The target is anti-H(O) lectin 1 from Ulex europaeus: SDDLSFKFKNFSQNGKDLSFQGDASVIETGVLQLNKVGNNLPDETGGIARYIAPIHIWNCNTGEVASFITSFSFFMETSANPKAATDGLTFFLAPPDSPLRRAGGYFGLFEDTKDNDSSYQTVAVEFDTIGSPVNFDDPGFPHIGIDVNRVKSINAERWNKRYGLNNVANVEIIYEASSKTLTASLTYPSDQTSISVTSIVDLKEILPEWVSVGFSGGTYIGRQATHEVLNWYFTSNLINTNS

The starting design is a 63-residue minibinder: NDKELKRLERILKRHTKALKKLENASDDGLSEEDKEDKEDRMDFLETAIETIRKRIAAIRASQ

Backbone model:
Amino acid sequence: SDDLSFKFKNFSQNGKDLSFQGDASVIETGVLQLNKVGNNLPDETGGIARYIAPIHIWNCNTGEVASFITSFSFFMETSANPKAATDGLTFFLAPPDSPLRRAGGYFGLFEDTKDNDSSYQTVAVEFDTIGSPVNFDDPGFPHIGIDVNRVKSINAERWNKRYGLNNVANVEIIYEASSKTLTASLTYPSDQTSISVTSIVDLKEILPEWVSVGFSGGTYIGRQATHEVLNWYFTSNLINTNS
Amino acid sequence: NDKELKRLERILKRHTKALKKLENASDDGLSEEDKEDKEDRMDFLETAIETIRKRIAAIRASQ
């Protein structure tokens, strides 16, 4: 089988096991910071961090598709007006060579000029803090969503006004290959609230056989918030039958 | 600079139209949460518009 598992209790020891695009980096405290903030950053900021090794997510010879489980904690903070903190972050699966694209509400994964294009070959779970009015048909409220090749989620759940500013969020994402079900769950341990979104996603119809997995996030012009991942566990299982 | 100026002017026009649409929309029937979301979206656009105008002015002053 082509199983893969990895765990980052924090990122201080293993920055070399990640690759980075754009503004993403591991800061001195061992936190994965997806974008920059600062008084002299007048434009959008955004970045991507990927696990260094590709994942065998499906096999064209057998038709088998991997199941996976991933979990992580994230944190969003601003020293400015908390209501103005935008735009959010994603966990994604995409081609290992996919480029960094537009930041802000496009999360570094999509372009502002090209919507719903199968050439993206991207599946993402977004944690969107604004419901940006500058994106293609994005809902007008903060939400957790499942994205397939476009920023408008195929299914989304309203994320209430406690959408994680200055609170640690715990996320679990489970893909069950047998049912083609992708489920993302977010829990705030501080008050035990929980939100989930589920959709049918046929990974082999969307993704190449080998993908990278990672995080993306950032801000739109005029905004400043951090989007930080604190830890990360991932495991996938792909059965390769040799008989 | 000319490509960047054209891009910023196009975006400025788009955002100004979007803000006007939100300002003109009725609040009738909106929950308190919906009103807060609308205010956040208007603030988002106002901030972007202000920043873009400053960028355009700076580019023109440098020419």

The site consists mostly of target loops, including I130 to V134 and Y220 to R223, with D87 and R158 on strands. Two binder helices face it. All structures and binding effects here are computed, and would take experiments to confirm.

## Trial 1: Both helices

In R7->W + R41->Q + F44->N + T51->L, the best-connected residue replaced is F44, which nestles among target D87, I130, P133, Y220 and their neighbours. R7 lies near target R102, R41 meets target P133, and T51 meets target I221.

With these substitutions, the target is predicted to find the binder a far looser partner. No reliable pose emerges. Losing the aromatic ring is a plausible cause, though it is not isolated.

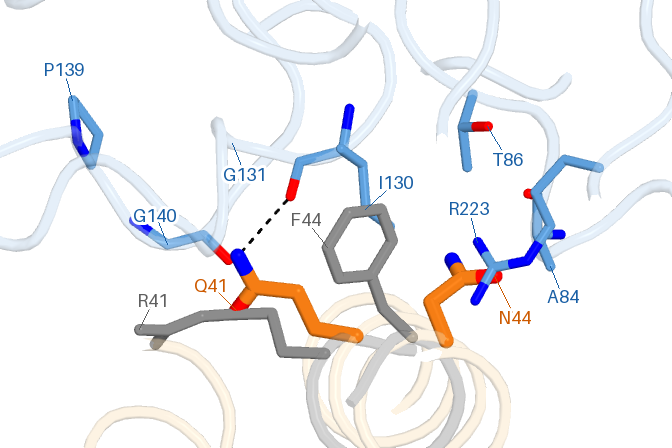
F44->N + R41->Q near target T86, I130 and R223, with old side chains gray, new ones orange and target residues blue. The close-ups each come from a single predicted structure, whose polar contacts are dashed; the text follows the consensus of the predictions, so the two can differ.

## Trial 2: Along helix 2

E33->Y + D34->E + D37->W + F44->E changes that same ring and three acids that form salt bridges with target R158.

Afterward, the binder is expected to show a large loss in affinity. Its placement is uncertain, but a charge at position 44 probably suits the largely nonpolar pocket poorly.

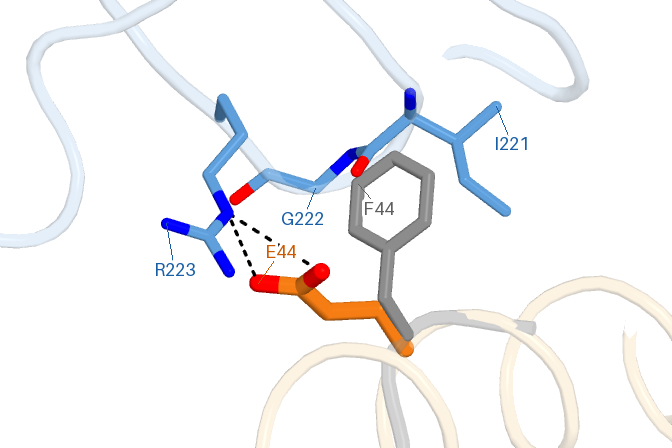
F44->E with target I221, G222 and R223.

## Trial 3: A histidine and two aspartates

Next is H15->I + D37->V + D40->K. H15, on helix 1, hydrogen-bonds to target Y220. D37 contacts target F141 and R158, while D40 grazes target K83.

The model suggests that this leaves affinity far lower than before, with no dependable pose. Isoleucine's inability to supply the hydrogen bond may matter, as may placing lysine near another lysine.

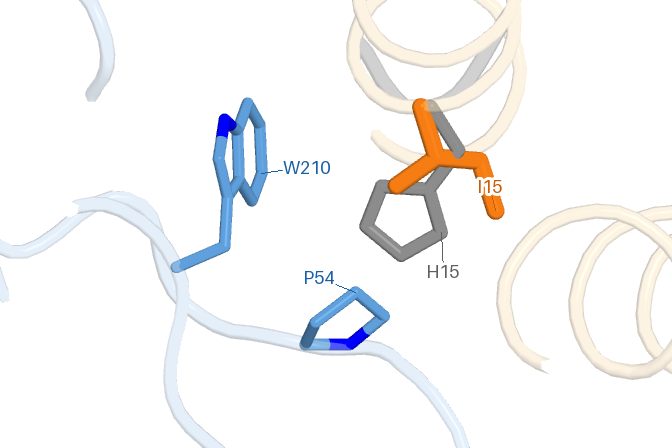
H15->I with target P54 and W210.

## Trial 4: The later turns of helix 2

F44->V + T47->D + R55->H alters the pocket residue, a threonine against target G222, and an arginine paired with target D43.

A note on this set: it weakens predicted affinity. D47 gains a salt bridge to target R223, and H55 reaches target N40. V44 keeps target I130, Y220 and R223 but loses the rest of the pocket, suggesting that valine is too small.

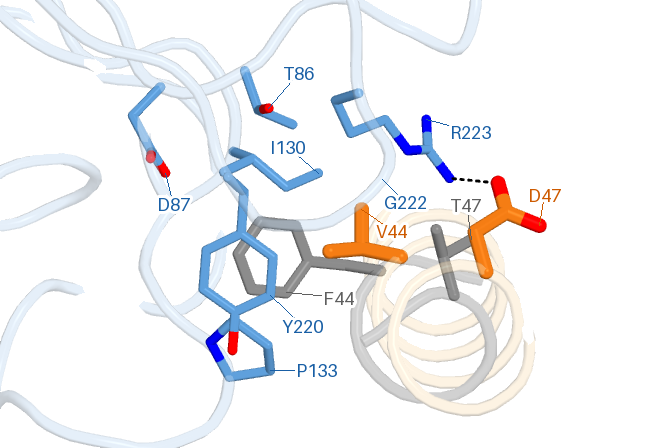
F44->V + T47->D near target D87, I130, Y220 and R223.

## Trial 5: Three aromatic rings

E33->Y + T51->F + R55->Y replaces residues touching target R158, I221 and D43, respectively.

The modelled interface is plausibly as stable as before. Y33 hydrogen-bonds to target N160, and F51 spreads across target P42, I221 and G222. Either these contacts offset the lost salt bridges, or those bridges contribute little. The starting design stays.

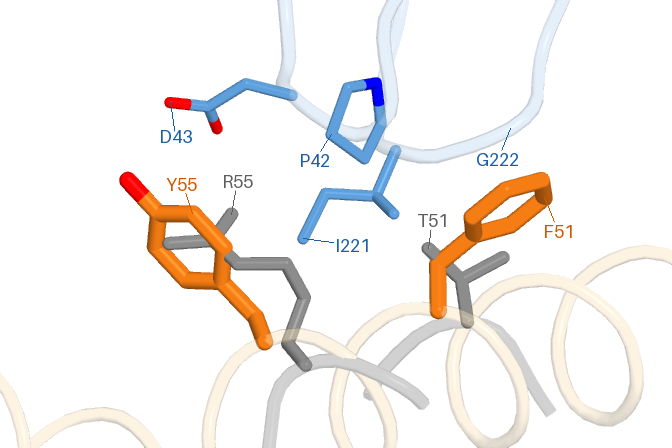
T51->F + R55->Y beside target P42, D43, I221 and G222.

## Trial 6: Mostly helix 1

In R7->W + R14->W + H15->V + D37->R, the helix 1 residues lie by target R102, V134 and Y220, while D37 pairs with target R158.

The target should, by prediction, find this a much looser partner. No trustworthy pose explains why, though valine cannot keep H15's hydrogen bond and R37 could repel target R158.

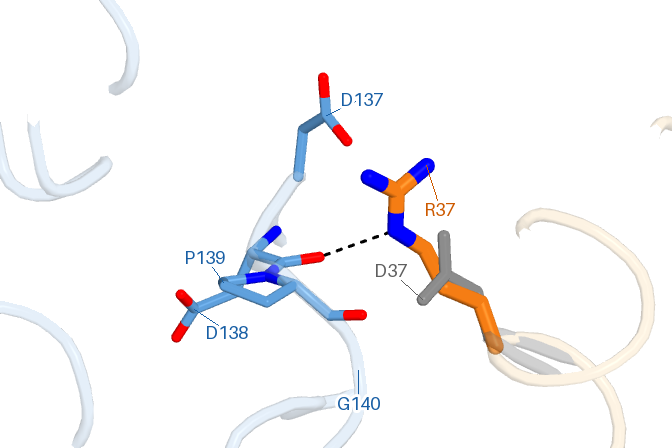
D37->R with target D137, D138, P139 and G140.

## Trial 7: Two leucines and an arginine

Before I11->L + K21->R + E33->L, I11 brushes target Y220, K21 has no lasting contact, and E33 pairs with target R158.

The binder shows roughly the same computed affinity as the best design so far, which is retained. L33 still rests against target R158, so the charge at position 33 appears dispensable.

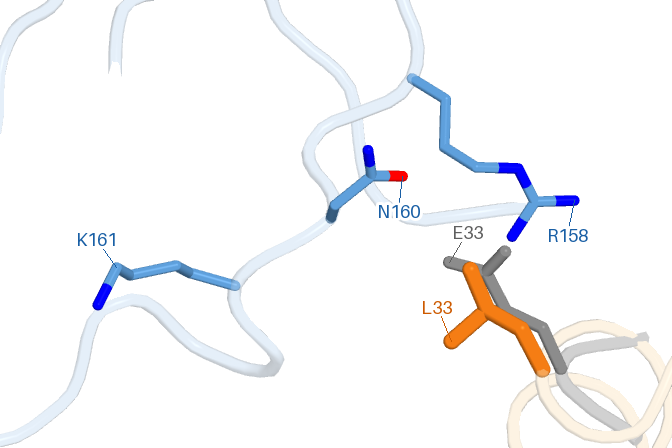
E33->L beside target R158, N160 and K161.

## Trial 8: In and around the pocket

I11->L + F44->Y + T47->V revisits the light contact with target Y220, the ring beside target D87, and the threonine on target G222.

The model puts affinity higher than before, and all three substitutions are carried forward. Y44 preserves most of the ring's packing and adds a hydrogen bond to target D87. L11 remains peripheral and V47 still meets target G222, making tyrosine's hydroxyl the likeliest contributor, although it is not tested alone.

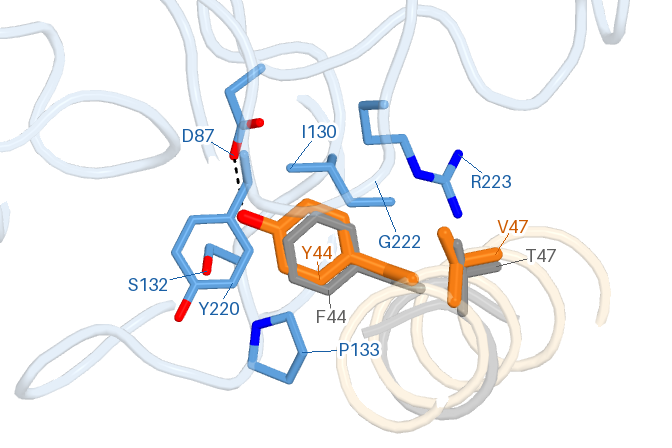
F44->Y + T47->V among target D87, I130, Y220 and G222.

## Trial 9: Four nonpolar side chains

H15->M + D40->L + Y44->F + L45->I replaces the hydrogen-bond partners of target Y220 and D87, plus D40 near target K83 and L45 on target P133.

This combination sharply weakens predicted affinity and yields no convincing pose. Phenylalanine is tolerated in the starting design, so the other substitutions probably share the blame.

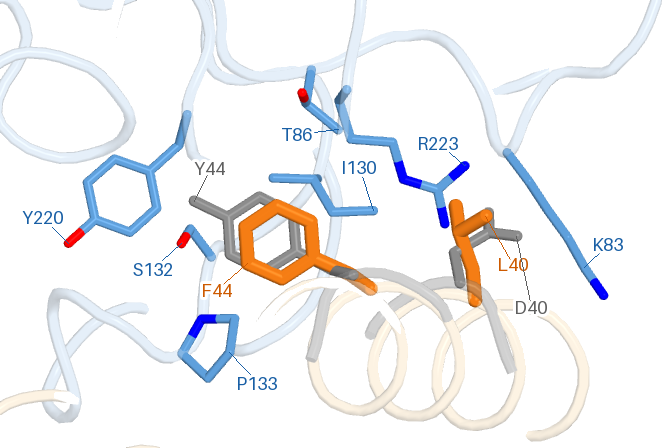
Y44->F + D40->L near target K83, I130, P133 and Y220.

## Trial 10: Three salt bridges

E33->Q + E36->Q + R55->H removes charges paired with target R158, R162 and D43, respectively.

The predicted interface is plausibly about as stable as before, and the substitutions are not kept. The glutamines only skim the target and H55 makes no sustained contact, suggesting these bridges add little.

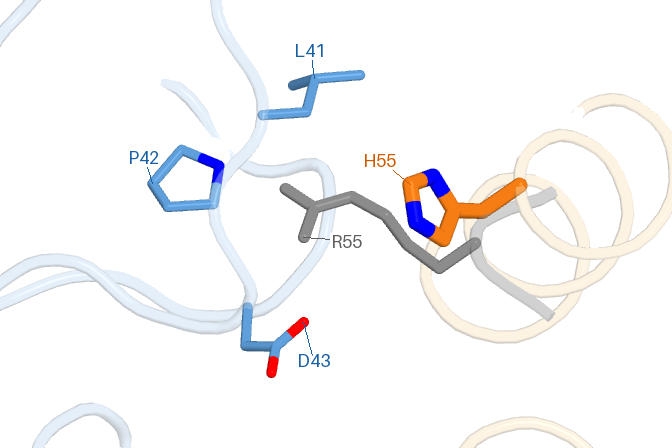
R55->H beside target L41, P42 and D43.

## Trial 11: Around the middle of helix 2

E33->D + D43->E + Y44->K + V47->T changes the pocket tyrosine and contacts with target R158 and G222. The binder's own D43 holds target R223 through a salt bridge and a backbone hydrogen bond.

The target is expected to find this binder a far looser partner. The new contacts cannot be trusted, but flexible, charged lysine is probably a poor stand-in for a flat ring, even with target D87 nearby.

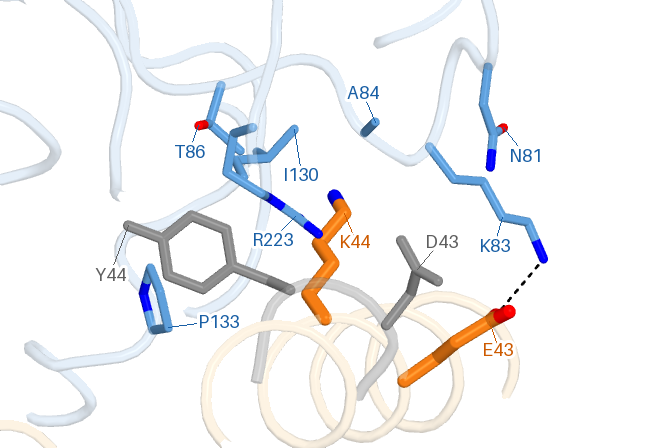
Y44->K + D43->E with target K83, T86, I130 and R223.

## Trial 12: Redistributing charge

In E4->K + H15->D + K21->R + D37->S, E4 starts near the like-charged target D43, and K21 has no regular partner. H15 bonds to target Y220, and D37 touches target F141 and R158.

The binder shows a predicted gain in affinity, becoming the best design so far. D15 keeps the hydrogen bond, while S37 stays on target F141 without the salt bridge. Binder R7 and R10 now pair with target E44 and D112. Better charge matching along helix 1 may help, but no substitution can be singled out.

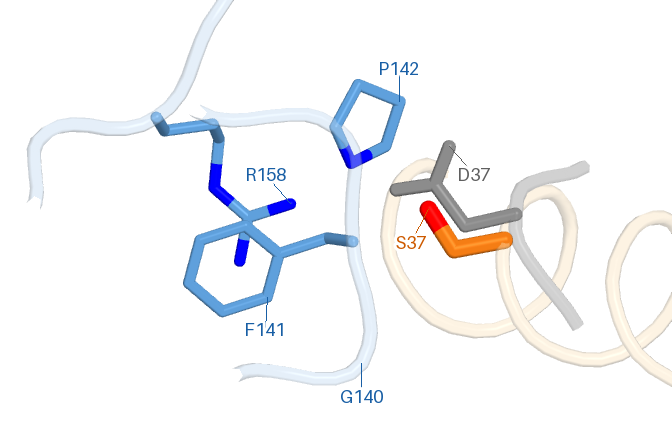
D37->S beside target G140, F141, P142 and R158.

## Trial 13: The periphery

N24->D + K54->Q + R55->M changes three residues that now lack persistent target contacts.

The model suggests that affinity ends up higher, and all three are kept. Only M55 touches the target, lying against its D43, while binder R7 loses its bridge to target E44. These contacts do not clearly explain the gain.

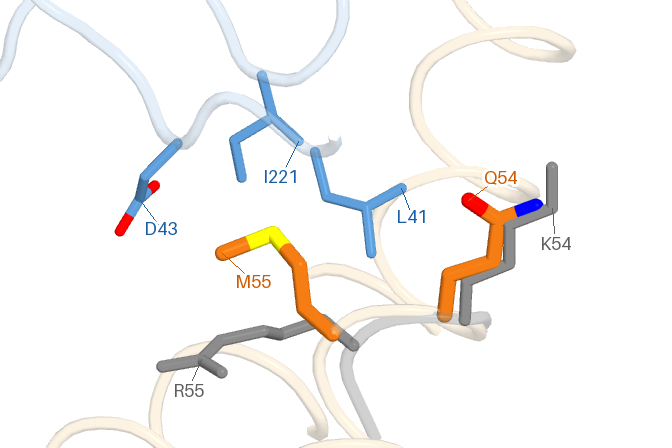
R55->M + K54->Q near target L41, D43 and I221.

## Trial 14: Spanning helix 2

In E32->D + S37->Y + V47->T + Q54->I, only S37 and V47 start with steady partners, target F141 and G222.

This set leaves predicted affinity about as it is and is not adopted. Y37 covers target F141, P142 and K161, and T47 hydrogen-bonds to target R223, while binder E33 lets go of target R158. Added contacts apparently need not bring a net benefit.

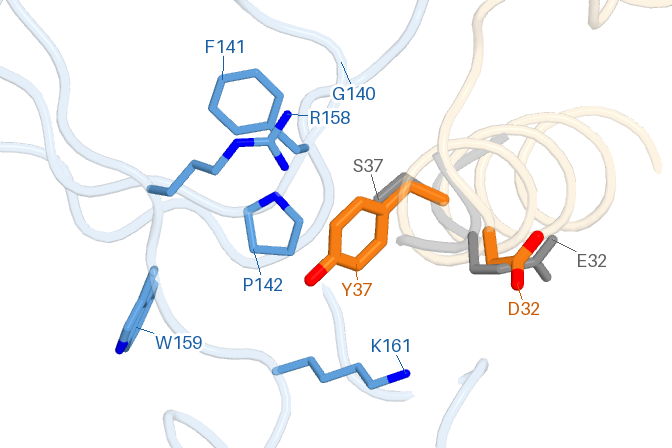
S37->Y + E32->D near target F141, P142, R158 and K161.

## Trial 15: The pocket and its flanks

S37->D + Y44->A + T51->V + Q54->I replaces the pocket tyrosine, S37 on target F141, T51 on target I221 and G222, and the unengaged Q54.

The computed interface is plausibly far less stable, and no clear pose is found. Earlier designs tolerate D37 and I54, so suspicion falls mainly on alanine leaving the pocket empty.

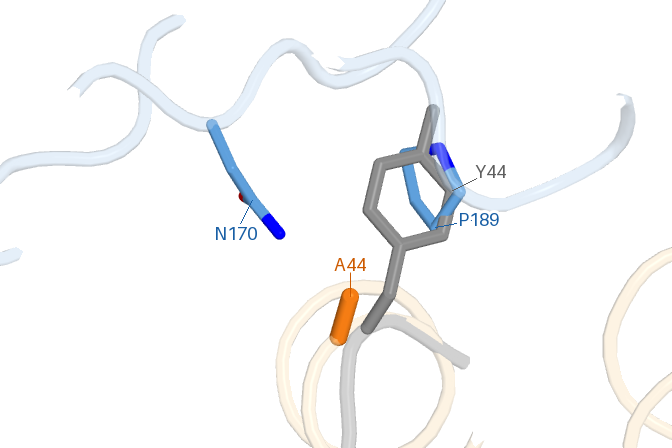
Y44->A with target N170 and P189.

## What this target wants

The best design overall comes from trial 13 and includes the substitutions from trials 8 and 12. It is predicted to bind far better than the start: NDKKLKRLERLLKRDTKALKRLEDASDDGLSEEDKESKEDRMDYLEVAIETIRQMIAAIRASQ

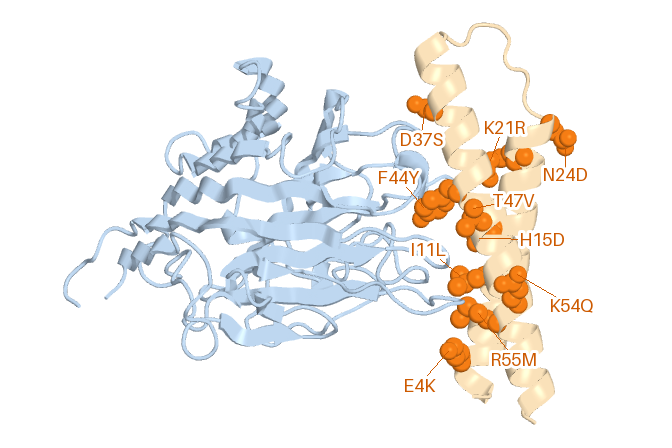
The final complex, with the target pale blue, the binder pale orange and side chains that differ from the start as orange spheres.

The predictions favor an aromatic anchor at binder position 44, preferably tyrosine, which packs among target I130, P133 and Y220 and hydrogen-bonds to target D87. At position 15, they favor a polar side chain that can bond to target Y220, such as aspartate or histidine. Around these, the best design keeps binder D43 paired with target R223, lays V47, A48 and T51 against the same loop, and offers R10 and R14 to target D112.

Binder positions 33 and 55 accept varied chemistry, and position 37 does not need an acid. Although every substitution is tested in company, the predictions argue against small or charged residues at position 44, any other loss of its ring, and nonpolar replacements at position 15.